# Designing a minibinder for a 2'-5' RNA ligase superfamily protein

The target is a 2'-5' RNA ligase superfamily protein from Curtobacterium sp. 9128.

Target sequence: MERLVVVGTPERLPASVDRANWPVHVTVLPNFVVDGPAVAAVTSIVREAAQLQSAFGVDLGPPAMFGPRRDIPVLLAEHPVFHALHGSLSGSVEPLSGFRPDHVEFWGTRYRPHATIVPGAQSAGARQISITNLAVASLAGPQARVLVNCQLAARS

Starting binder: SEEEDALEMIEFLNKFYNKYKDDPKKAKERLEEAMKETKSEKVREFYQMLYNKVSEGKLKDYMIKNYQ

Computed backbone of the complex, before any changes:
């Protein structure tokens, strides 16, 4: 059993990420598990999706409170591309061996793209990020292990 | 408003964690200052929750949360 997450990011992620202090990112597939042999299929699926998706800009906001206790402050990151990626990627990984999402209430039609990390101070007034990369990370402990970084296609 | 409160919390939390993650004494001192500075009861309650997490050694677990 391997726990995974798929994220969109402005830049490639380092090989190891502190899960309490991620670089700027927007989750595309919330945490899910698959059987170990299926991990290669997940990375292949994401790599193929990245080859077909152009990099895109997303506006961050408005702010909102997430979680069952409404104690997680976030910036919403609504963009049609995130919903299209979530729909196609979730459909591709759901049939894989051992698949289970950690939280069904955030998967599928209830998926809401958002960011918990605010970009640097000089972007505070514009709060926009460019998504150029999809990453798959393994969540086995307090460090996430980045399995792949997949650069999106150049903007036309 | 709820949006203004959430924004105040986001901006505080990111700076707070990066600066104080390894110094629980200073973390609690900063939170006590922040509770006095904010005019929002909801933001004060959020800072009190963070204070409790620091005291319990659970701030990192809060930041990790299963949902991103």
């Amino acid at each position: 059993m391997e726990r995974l997450v798929v994220v969109g990011t402005p830049e490639r992620l380092p090989a190891s990420v502190d899960r309490a202090n991620w670089p700027v990112h927007v989750t595309v597939l919330p945490n899910f598990v698959v059987d170990g042999p299926a991990v290669a299929a997940v990375t292949s699926i994401v790599r193929e999706a990245a080859q077909l998706q152009s990099a895109f800009g997303v506006d961050l906001g408005p702010p909102a409170m997430f979680g069952p206790r409404r104690d997680i402050p976030v910036l919403l990151a609504e963009h049609p591309v995130f919903h299209a990626l979530h729909g196609s990627l979730s459909g591709s990984v759901e049939p894989l061996s051992g698949f289970r999402p950690d939280h069904v209430e955030f998967w599928g039609t209830r998926y809401r793209p958002h960011a918990t990390i605010v970009p640097g101070a000089q972007s505070a007034g514009a709060r926009q990020i460019s998504i150029t990369n999809l990453a798959v990370a393994s969540l086995a402990g307090p460090q996430a292990r980045v399995l792949v970084n997949c650069q999106l296609a150049a903007r036309s | 408003s709820e949006e203004e409160d959430a924004l105040e919390m986001i901006e505080f939390l990111n700076k707070f964690y990066n600066k104080y993650k390894d110094d629980p004494k200073k973390a609690k001192e900063r939170l006590e200052e922040a509770m006095k500075e904010t005019k929002s009861e909801k933001v004060r309650e959020f800072y009190q929750m963070l204070y409790n997490k620091v005291s319990e050694g659970k701030l990192k677990d809060y930041m990790i949360k299963n949902y991103q």

All structures and binding outcomes here are computed predictions, not measurements.

## The end of binder helix 4

Round 1 tests Leu13Val + Tyr62Ile, and predicted binding is weaker than for the starting design. Binder Tyr62, in helix 4, hydrogen-bonds to the backbone of target Asp71. Isoleucine has no hydroxyl to offer and makes no lasting contact. Position 13, in helix 1, stays off the target with either side chain. The lost bond is a plausible cause, although a smaller residue at 13 could also disturb the binder's fold. Both substitutions are dropped.

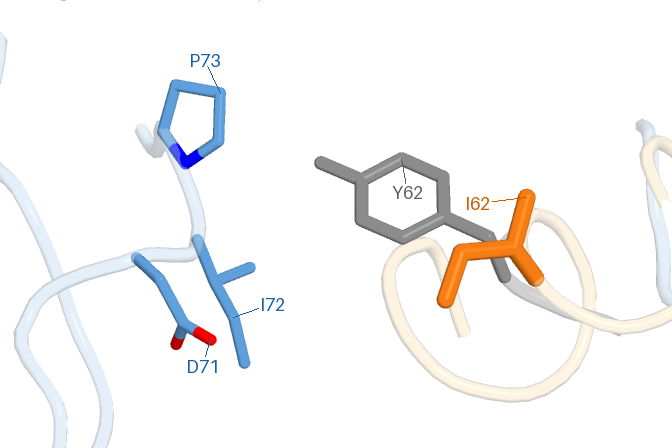
Tyr62Ile near target Asp71, Ile72 and Pro73, with the old side chain in gray, the new one in orange and target residues in blue. Each close-up shows one of several predicted models, with close polar atoms joined by dashes; the description keeps to bonds found in a majority of the models.

In round 2, Tyr67Phe leaves predicted binding essentially unchanged. Binder Tyr67 has no consistent partner, whereas phenylalanine rests against target Ala20, Trp22, His25 and Thr116. An aromatic ring suits these ring-rich surroundings, but new contacts need not bring a net gain. The starting sequence remains the working design.

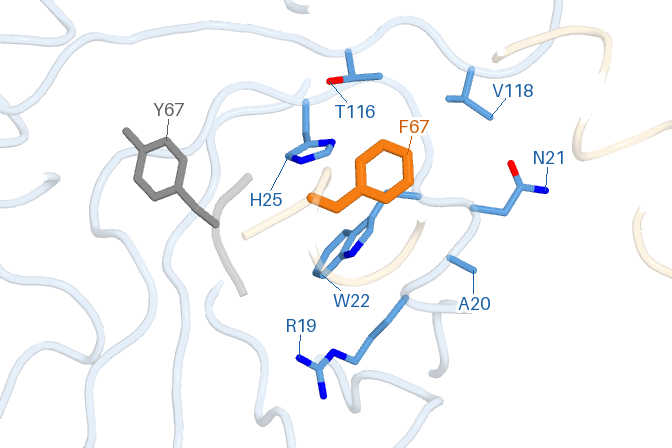
Tyr67Phe among target Ala20, Trp22, His25 and Thr116, with the old binder laid onto the new pose.

Round 3 brings Ile64Arg + Tyr67Arg, a pair expected neither to help nor to hurt. Arg64 keeps isoleucine's contacts with target Arg19, Ala20 and Pro142. Arg67 touches target Ile117 and hydrogen-bonds through its backbone to target His25. Binder Gln68 gains a hydrogen bond to target Asn31, while binder Ile10 loses target Val118. These changes may offset one another, and the pair is not kept.

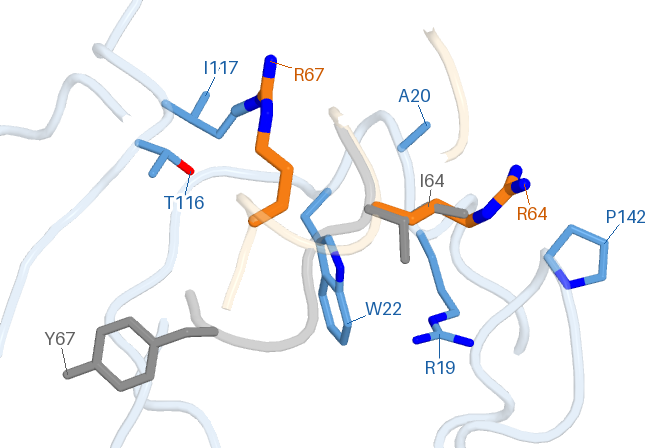
Ile64Arg + Tyr67Arg near target Arg19, Ala20, Ile117 and Pro142, with the old binder overlaid on the new pose.

Asn66Tyr, in round 4, is predicted to strengthen binding. Binder Asn66 makes no persistent contact. The longer tyrosine lies against target Ile72, Pro73 and Thr116 and hydrogen-bonds to the Thr116 backbone. It probably succeeds by supplying both a broad ring for nonpolar surface and a hydroxyl for a polar partner.

Backbone hydrogen bonds also appear elsewhere, from binder Asn14 to target Val118 and from binder Tyr67 to target His25, though binder Tyr17 slips off target Asn21. The Asn66Tyr variant becomes the working design.

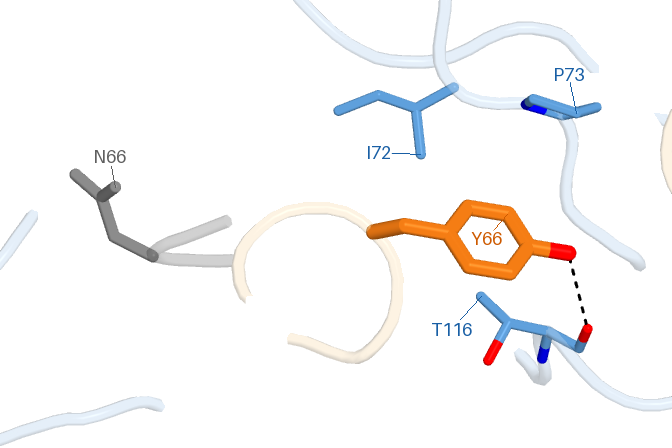
Asn66Tyr beside target Ile72, Pro73 and Thr116, with the old binder overlaid on the new pose.

## Along binder helix 1

Round 5 introduces Met9Arg, which is expected to hurt. Binder Met9 lies across target Met65 and Pro73, a nonpolar patch on the target's strands. Arginine retains only Pro73. Binder Glu3 also leaves target Pro63, and binder Asn14 loses its bond to the backbone of target Val118. A charged tip is probably a poor match for this greasy surface, and methionine stays.

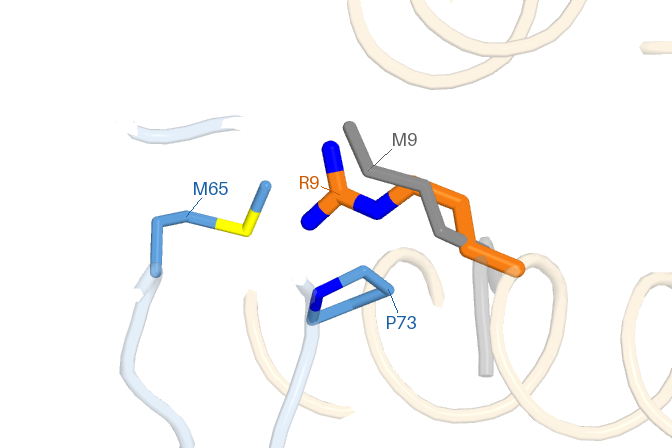
Met9Arg next to target Met65 and Pro73.

With Glu2Lys + Leu7Tyr in round 6, predicted binding is about the same. Reversing the charge at binder position 2 removes a salt bridge to target Arg70. Leu7, which touches target Ala124 and Arg127 in the working design, gives way to a ring spanning target Pro63, Leu75, Ser123 and Ala124. Binder Asn14 loses a hydrogen bond to the backbone of target Thr116. The wider coverage may compensate for the polar losses, but neither substitution is adopted.

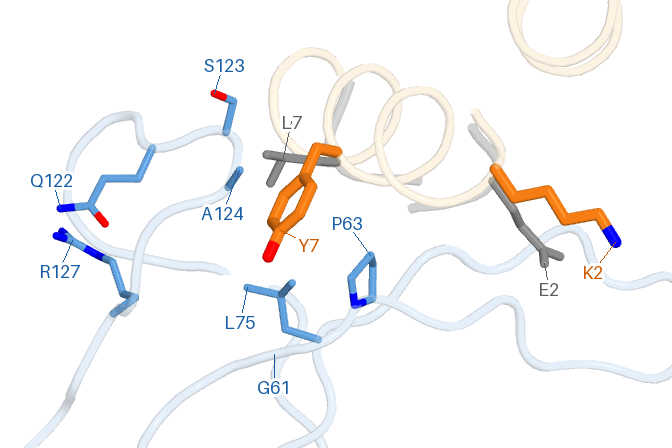
Glu2Lys + Leu7Tyr, shown with target Pro63, Leu75, Ser123, Ala124 and Arg127.

Round 7 tries Glu3Phe, and predicted binding is weaker. Like the glutamate, the ring touches target Pro63, and it also reaches target Leu75. Binder Tyr62 gains contact with target Asp71. However, binder Asn14 loses its bond to the backbone of target Val118, and binder Tyr67 parts from target Thr116. A hydrophobic side chain here may shift the helix at the expense of distant contacts. Glu3 is retained.

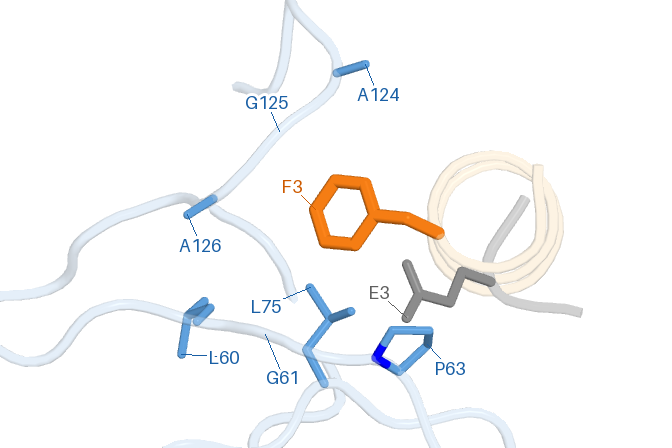
Glu3Phe near target Pro63, Leu75 and Ala124.

The round 8 pair, Met9Ile + Asn18Thr, is predicted to weaken binding. Ile9 still meets target Met65 and Pro73, but Thr18 only grazes target Asn21, to which Asn18 hydrogen-bonds. Binder Asn14, Phe46 and Tyr66 lose their links to target Thr116, Pro73 and Ile72, respectively. Binder Glu2 gains target Met65, while binder Lys65 comes near the similarly charged target Arg69. The cost cannot be assigned to either substitution alone, and both are discarded.

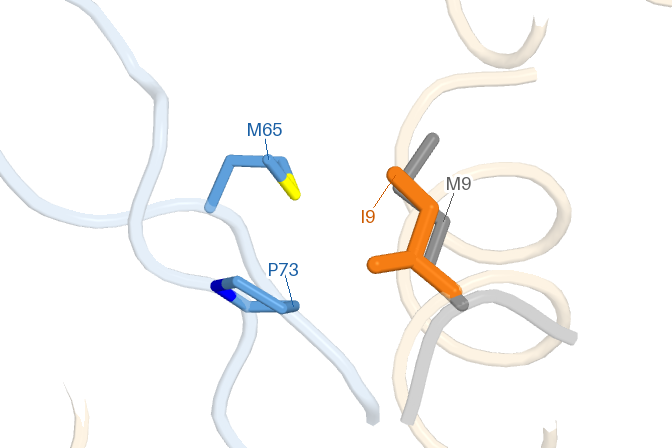
Met9Ile beside target Met65 and Pro73.

Round 9 combines Met9Gln + Tyr17Gln and is expected to hurt. Gln9 is close to methionine in length but polar, and it holds target Pro73 without Met65. Gln17 trades tyrosine's contact with target Ala20 for a hydrogen bond to target Asn21, and binder Lys21 forms a salt bridge with target Asp18. The new polar links apparently fail to repay the lost nonpolar contact, so the working design stands.

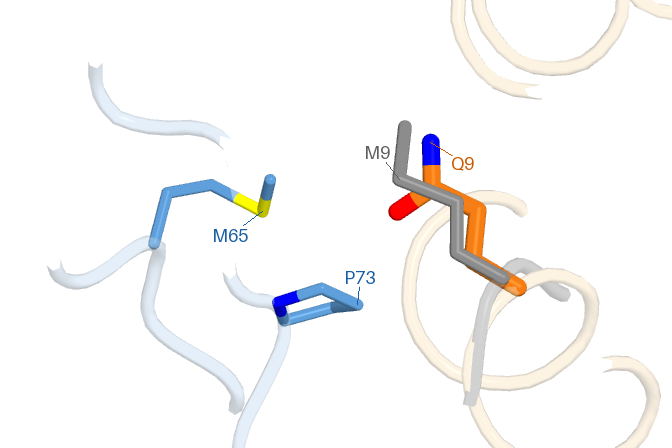
Met9Gln alongside target Met65 and Pro73.

## Binder helices 1 and 4 and the C-terminal residue

For Ile64Lys + Lys65Glu, in round 10, predicted binding is weaker. Binder position 64 still touches target Arg19 and Ala20, and position 65 still touches target Ile72. Binder Tyr17 and Gln68 even add contacts with target Asn21 and Asn31, respectively, so the contacts do not explain the result. Repulsion between the new Glu65 and nearby target Asp71 is one possibility. The pair is set aside.

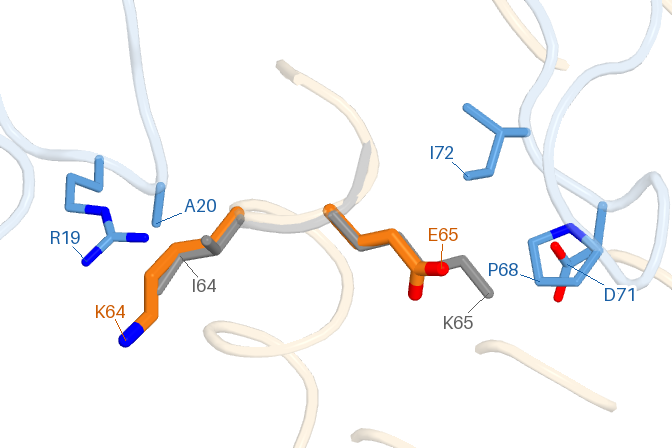
Ile64Lys + Lys65Glu near target Arg19, Ala20, Asp71 and Ile72.

Round 11 makes Asn18Ser, with no appreciable change in predicted binding. The shorter serine gives up the hydrogen bond to target Asn21 and only brushes that residue, while binder Tyr17 moves against it. The bond therefore seems dispensable. This casts more suspicion on Met9Ile in round 8, though serine and threonine need not behave alike. Asn18 stays.

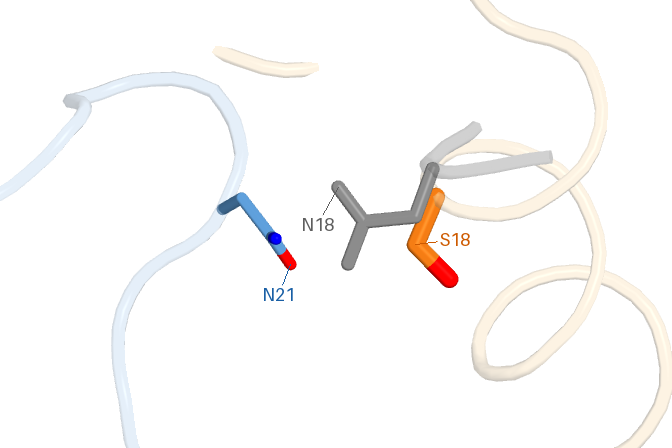
Asn18Ser facing target Asn21.

Met9Val, in round 12, is predicted to weaken binding. Valine touches target Pro73 but no longer reaches target Met65, and no other contact changes stand out. Being nonpolar is evidently not enough at this binder position. Valine is short, and branching at its beta carbon also makes it a poorer helix former than methionine. It is not carried forward.

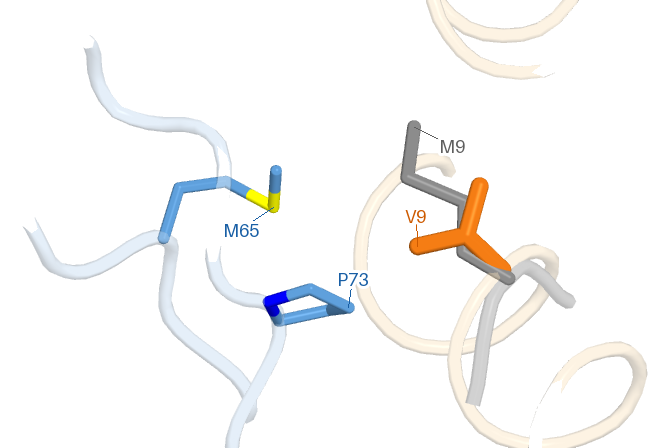
Met9Val by target Met65 and Pro73.

Round 13 substitutes the binder's C-terminal residue, Gln68Tyr, and is expected to hurt. Glutamine hydrogen-bonds to target Asn31 and, through its backbone, to target His114. Tyrosine gives up those bonds, instead lying against target Asn31, His103 and Phe106 and hydrogen-bonding to His103. Binder Tyr66 adds a bond to the backbone of target Pro73. The slimmer amide may simply fit this polar spot better, and Gln68 remains.

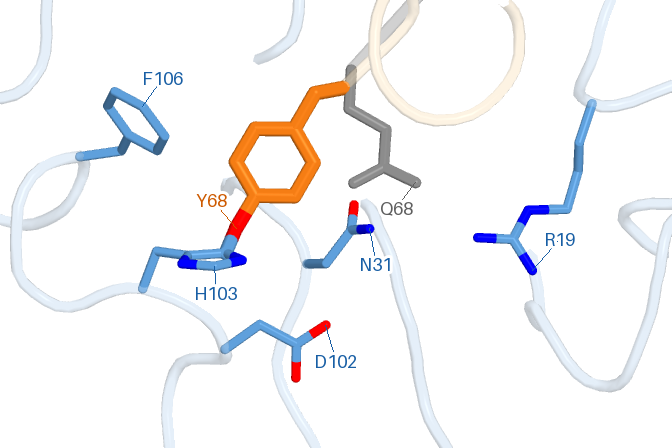
Gln68Tyr among target Asn31, His103 and Phe106.

After Glu11Gln in round 14, predicted binding holds roughly level. Binder Glu11 forms a salt bridge with target Arg127 in the starting model, but in the working design it merely skims target Ala121. Glutamine likewise skims target Gln122 and Ser123, so the charge seems to matter little. Binder Tyr66 gains a bond to the backbone of target Pro73, while binder Glu3, Asn14 and Gln68 lose links to target Pro63, Thr116 and His114, respectively. The working design is unchanged.

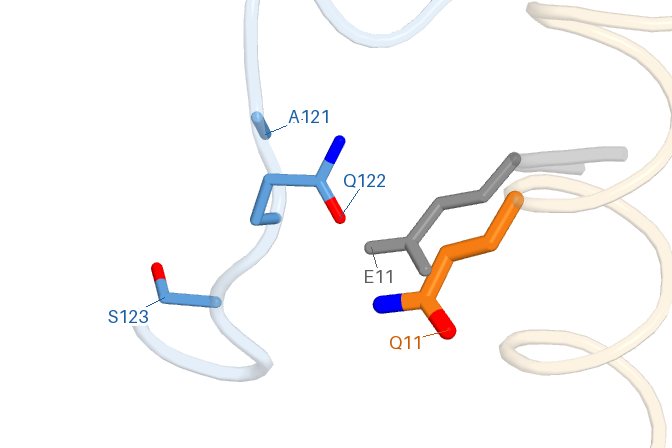
Glu11Gln near target Ala121, Gln122 and Ser123.

## The target strands around Pro73 and the loop around Ala20

Round 15 pairs Glu3Val + Met9Ile, and predicted binding is much weaker. Val3 keeps the contact with target Pro63, while Ile9 keeps target Pro73 but this time loses Met65. That loss hardly explains so large a drop. Placing both beta-branched residues in helix 1 may destabilize it, although their separate effects are unknown. Neither is kept.

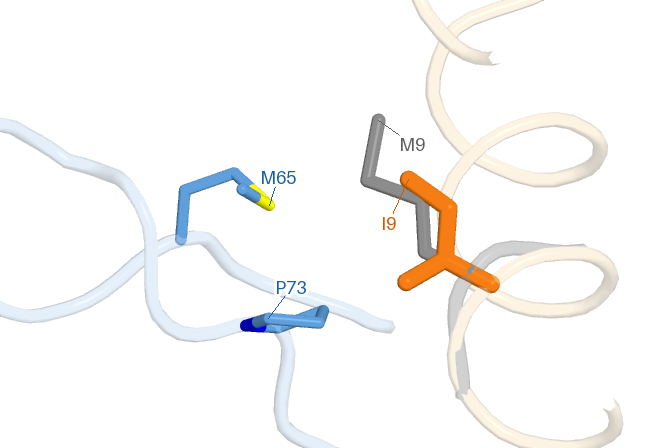
Met9Ile with target Met65 and Pro73.

In round 16, Met9Phe is expected to hurt. The ring touches target Pro73 but not Met65, which binder Phe46 in helix 3 now meets instead. Binder Ala6 loses target Pro63, and binder Gln68 loses its backbone bond to target His114. Charged, polar, branched and aromatic replacements have now all appeared in designs with weaker predicted binding. The site probably favors methionine's combination of reach, flexibility and nonpolar character, and Met9 is retained.

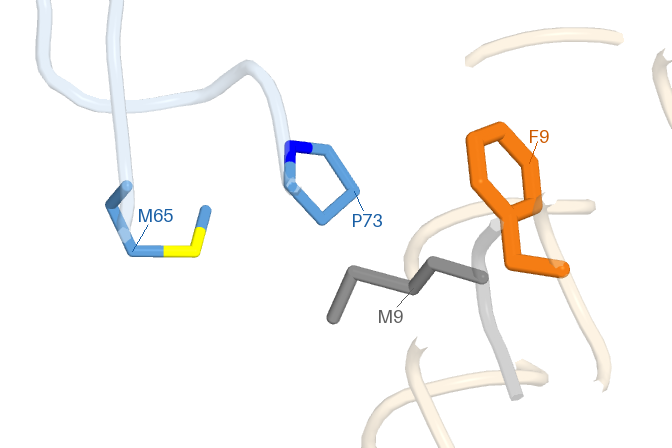
Met9Phe close to target Met65 and Pro73.

Round 17 tests Lys60Ala + Tyr67Phe, which is predicted to strengthen binding. Binder Lys60 has only marginal contact with target Asp18, Ala20 and Pro142, and alanine just brushes Ala20. Binder Tyr67 is by now well seated against target Ala20, Asn21, Trp22, His25, Thr116 and Ile117. Phenylalanine keeps all of these except Ile117, along with the backbone bond to His25. Binder Tyr17 regains target Asn21, while binder Tyr66 loses target Ile72.

These small shifts do not account for the gain. Alanine may stabilize helix 4, and phenylalanine avoids the cost of burying a hydroxyl. Tyr67Phe alone makes no clear difference in round 2, but that design lacks Tyr66, so neither substitution can take sole credit. Both enter the working design.

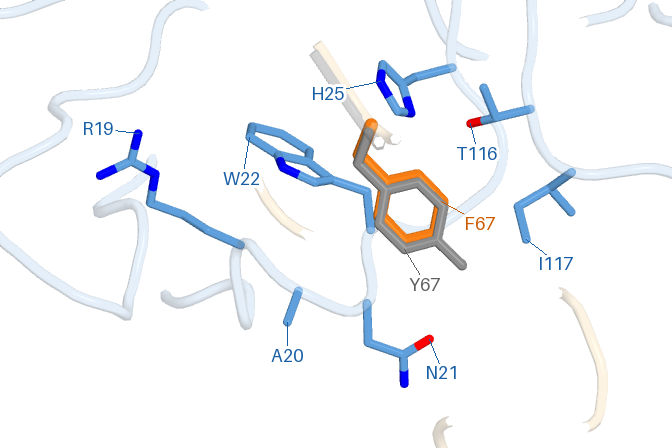
Tyr67Phe among target Ala20, Asn21, Trp22, His25, Thr116 and Ile117.

## The interface as a whole

The best design carries Lys60Ala + Asn66Tyr + Tyr67Phe. Its predicted binding is much stronger than that of the starting design, and its interface is modelled with confidence.

Final binder: SEEEDALEMIEFLNKFYNKYKDDPKKAKERLEEAMKETKSEKVREFYQMLYNKVSEGKLADYMIKYFQ

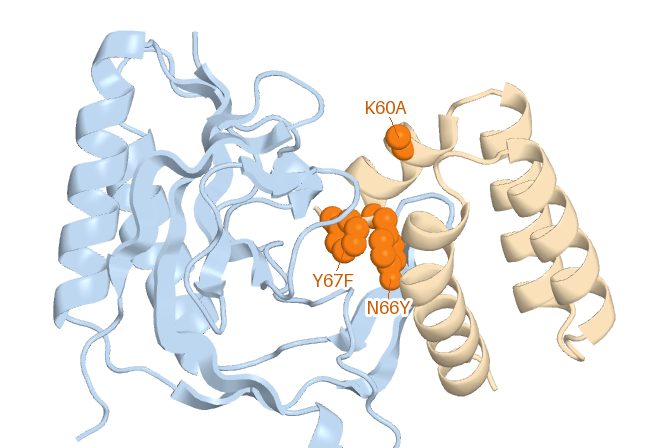
The final complex, with the target in pale blue, the binder in pale orange and the side chains that differ from the start as orange spheres.

The predictions favor nonpolar coverage around target Pro73, supported by hydrogen bonds to the target's backbone. On binder helix 1, this means flexible Met9 across target Met65 and Pro73, with Ala6 and Ile10 covering neighboring strand residues. The amide of binder Asn14 bonds to the backbone of target Thr116 and Val118.

On binder helix 4, the clearest preference is tyrosine at 66, offering both a ring and a hydrogen bond at target Thr116. Phenylalanine at 67, between target Ala20, Trp22 and His25, is favored together with alanine at 60. The models also retain binder Tyr62 and Lys65 as a hydrogen-bond donor and a positive charge for target Asp71, although these are only varied in paired substitutions. Binder positions 11 and 18 tolerate the conservative changes tried.

The predictions argue against replacing binder Met9, putting hydrophobic residues at position 3, or putting tyrosine at 68. Added bulk is favored where an idle side chain can reach unused target surface, as at binder position 66, but extra contacts alone do not ensure stronger predicted binding.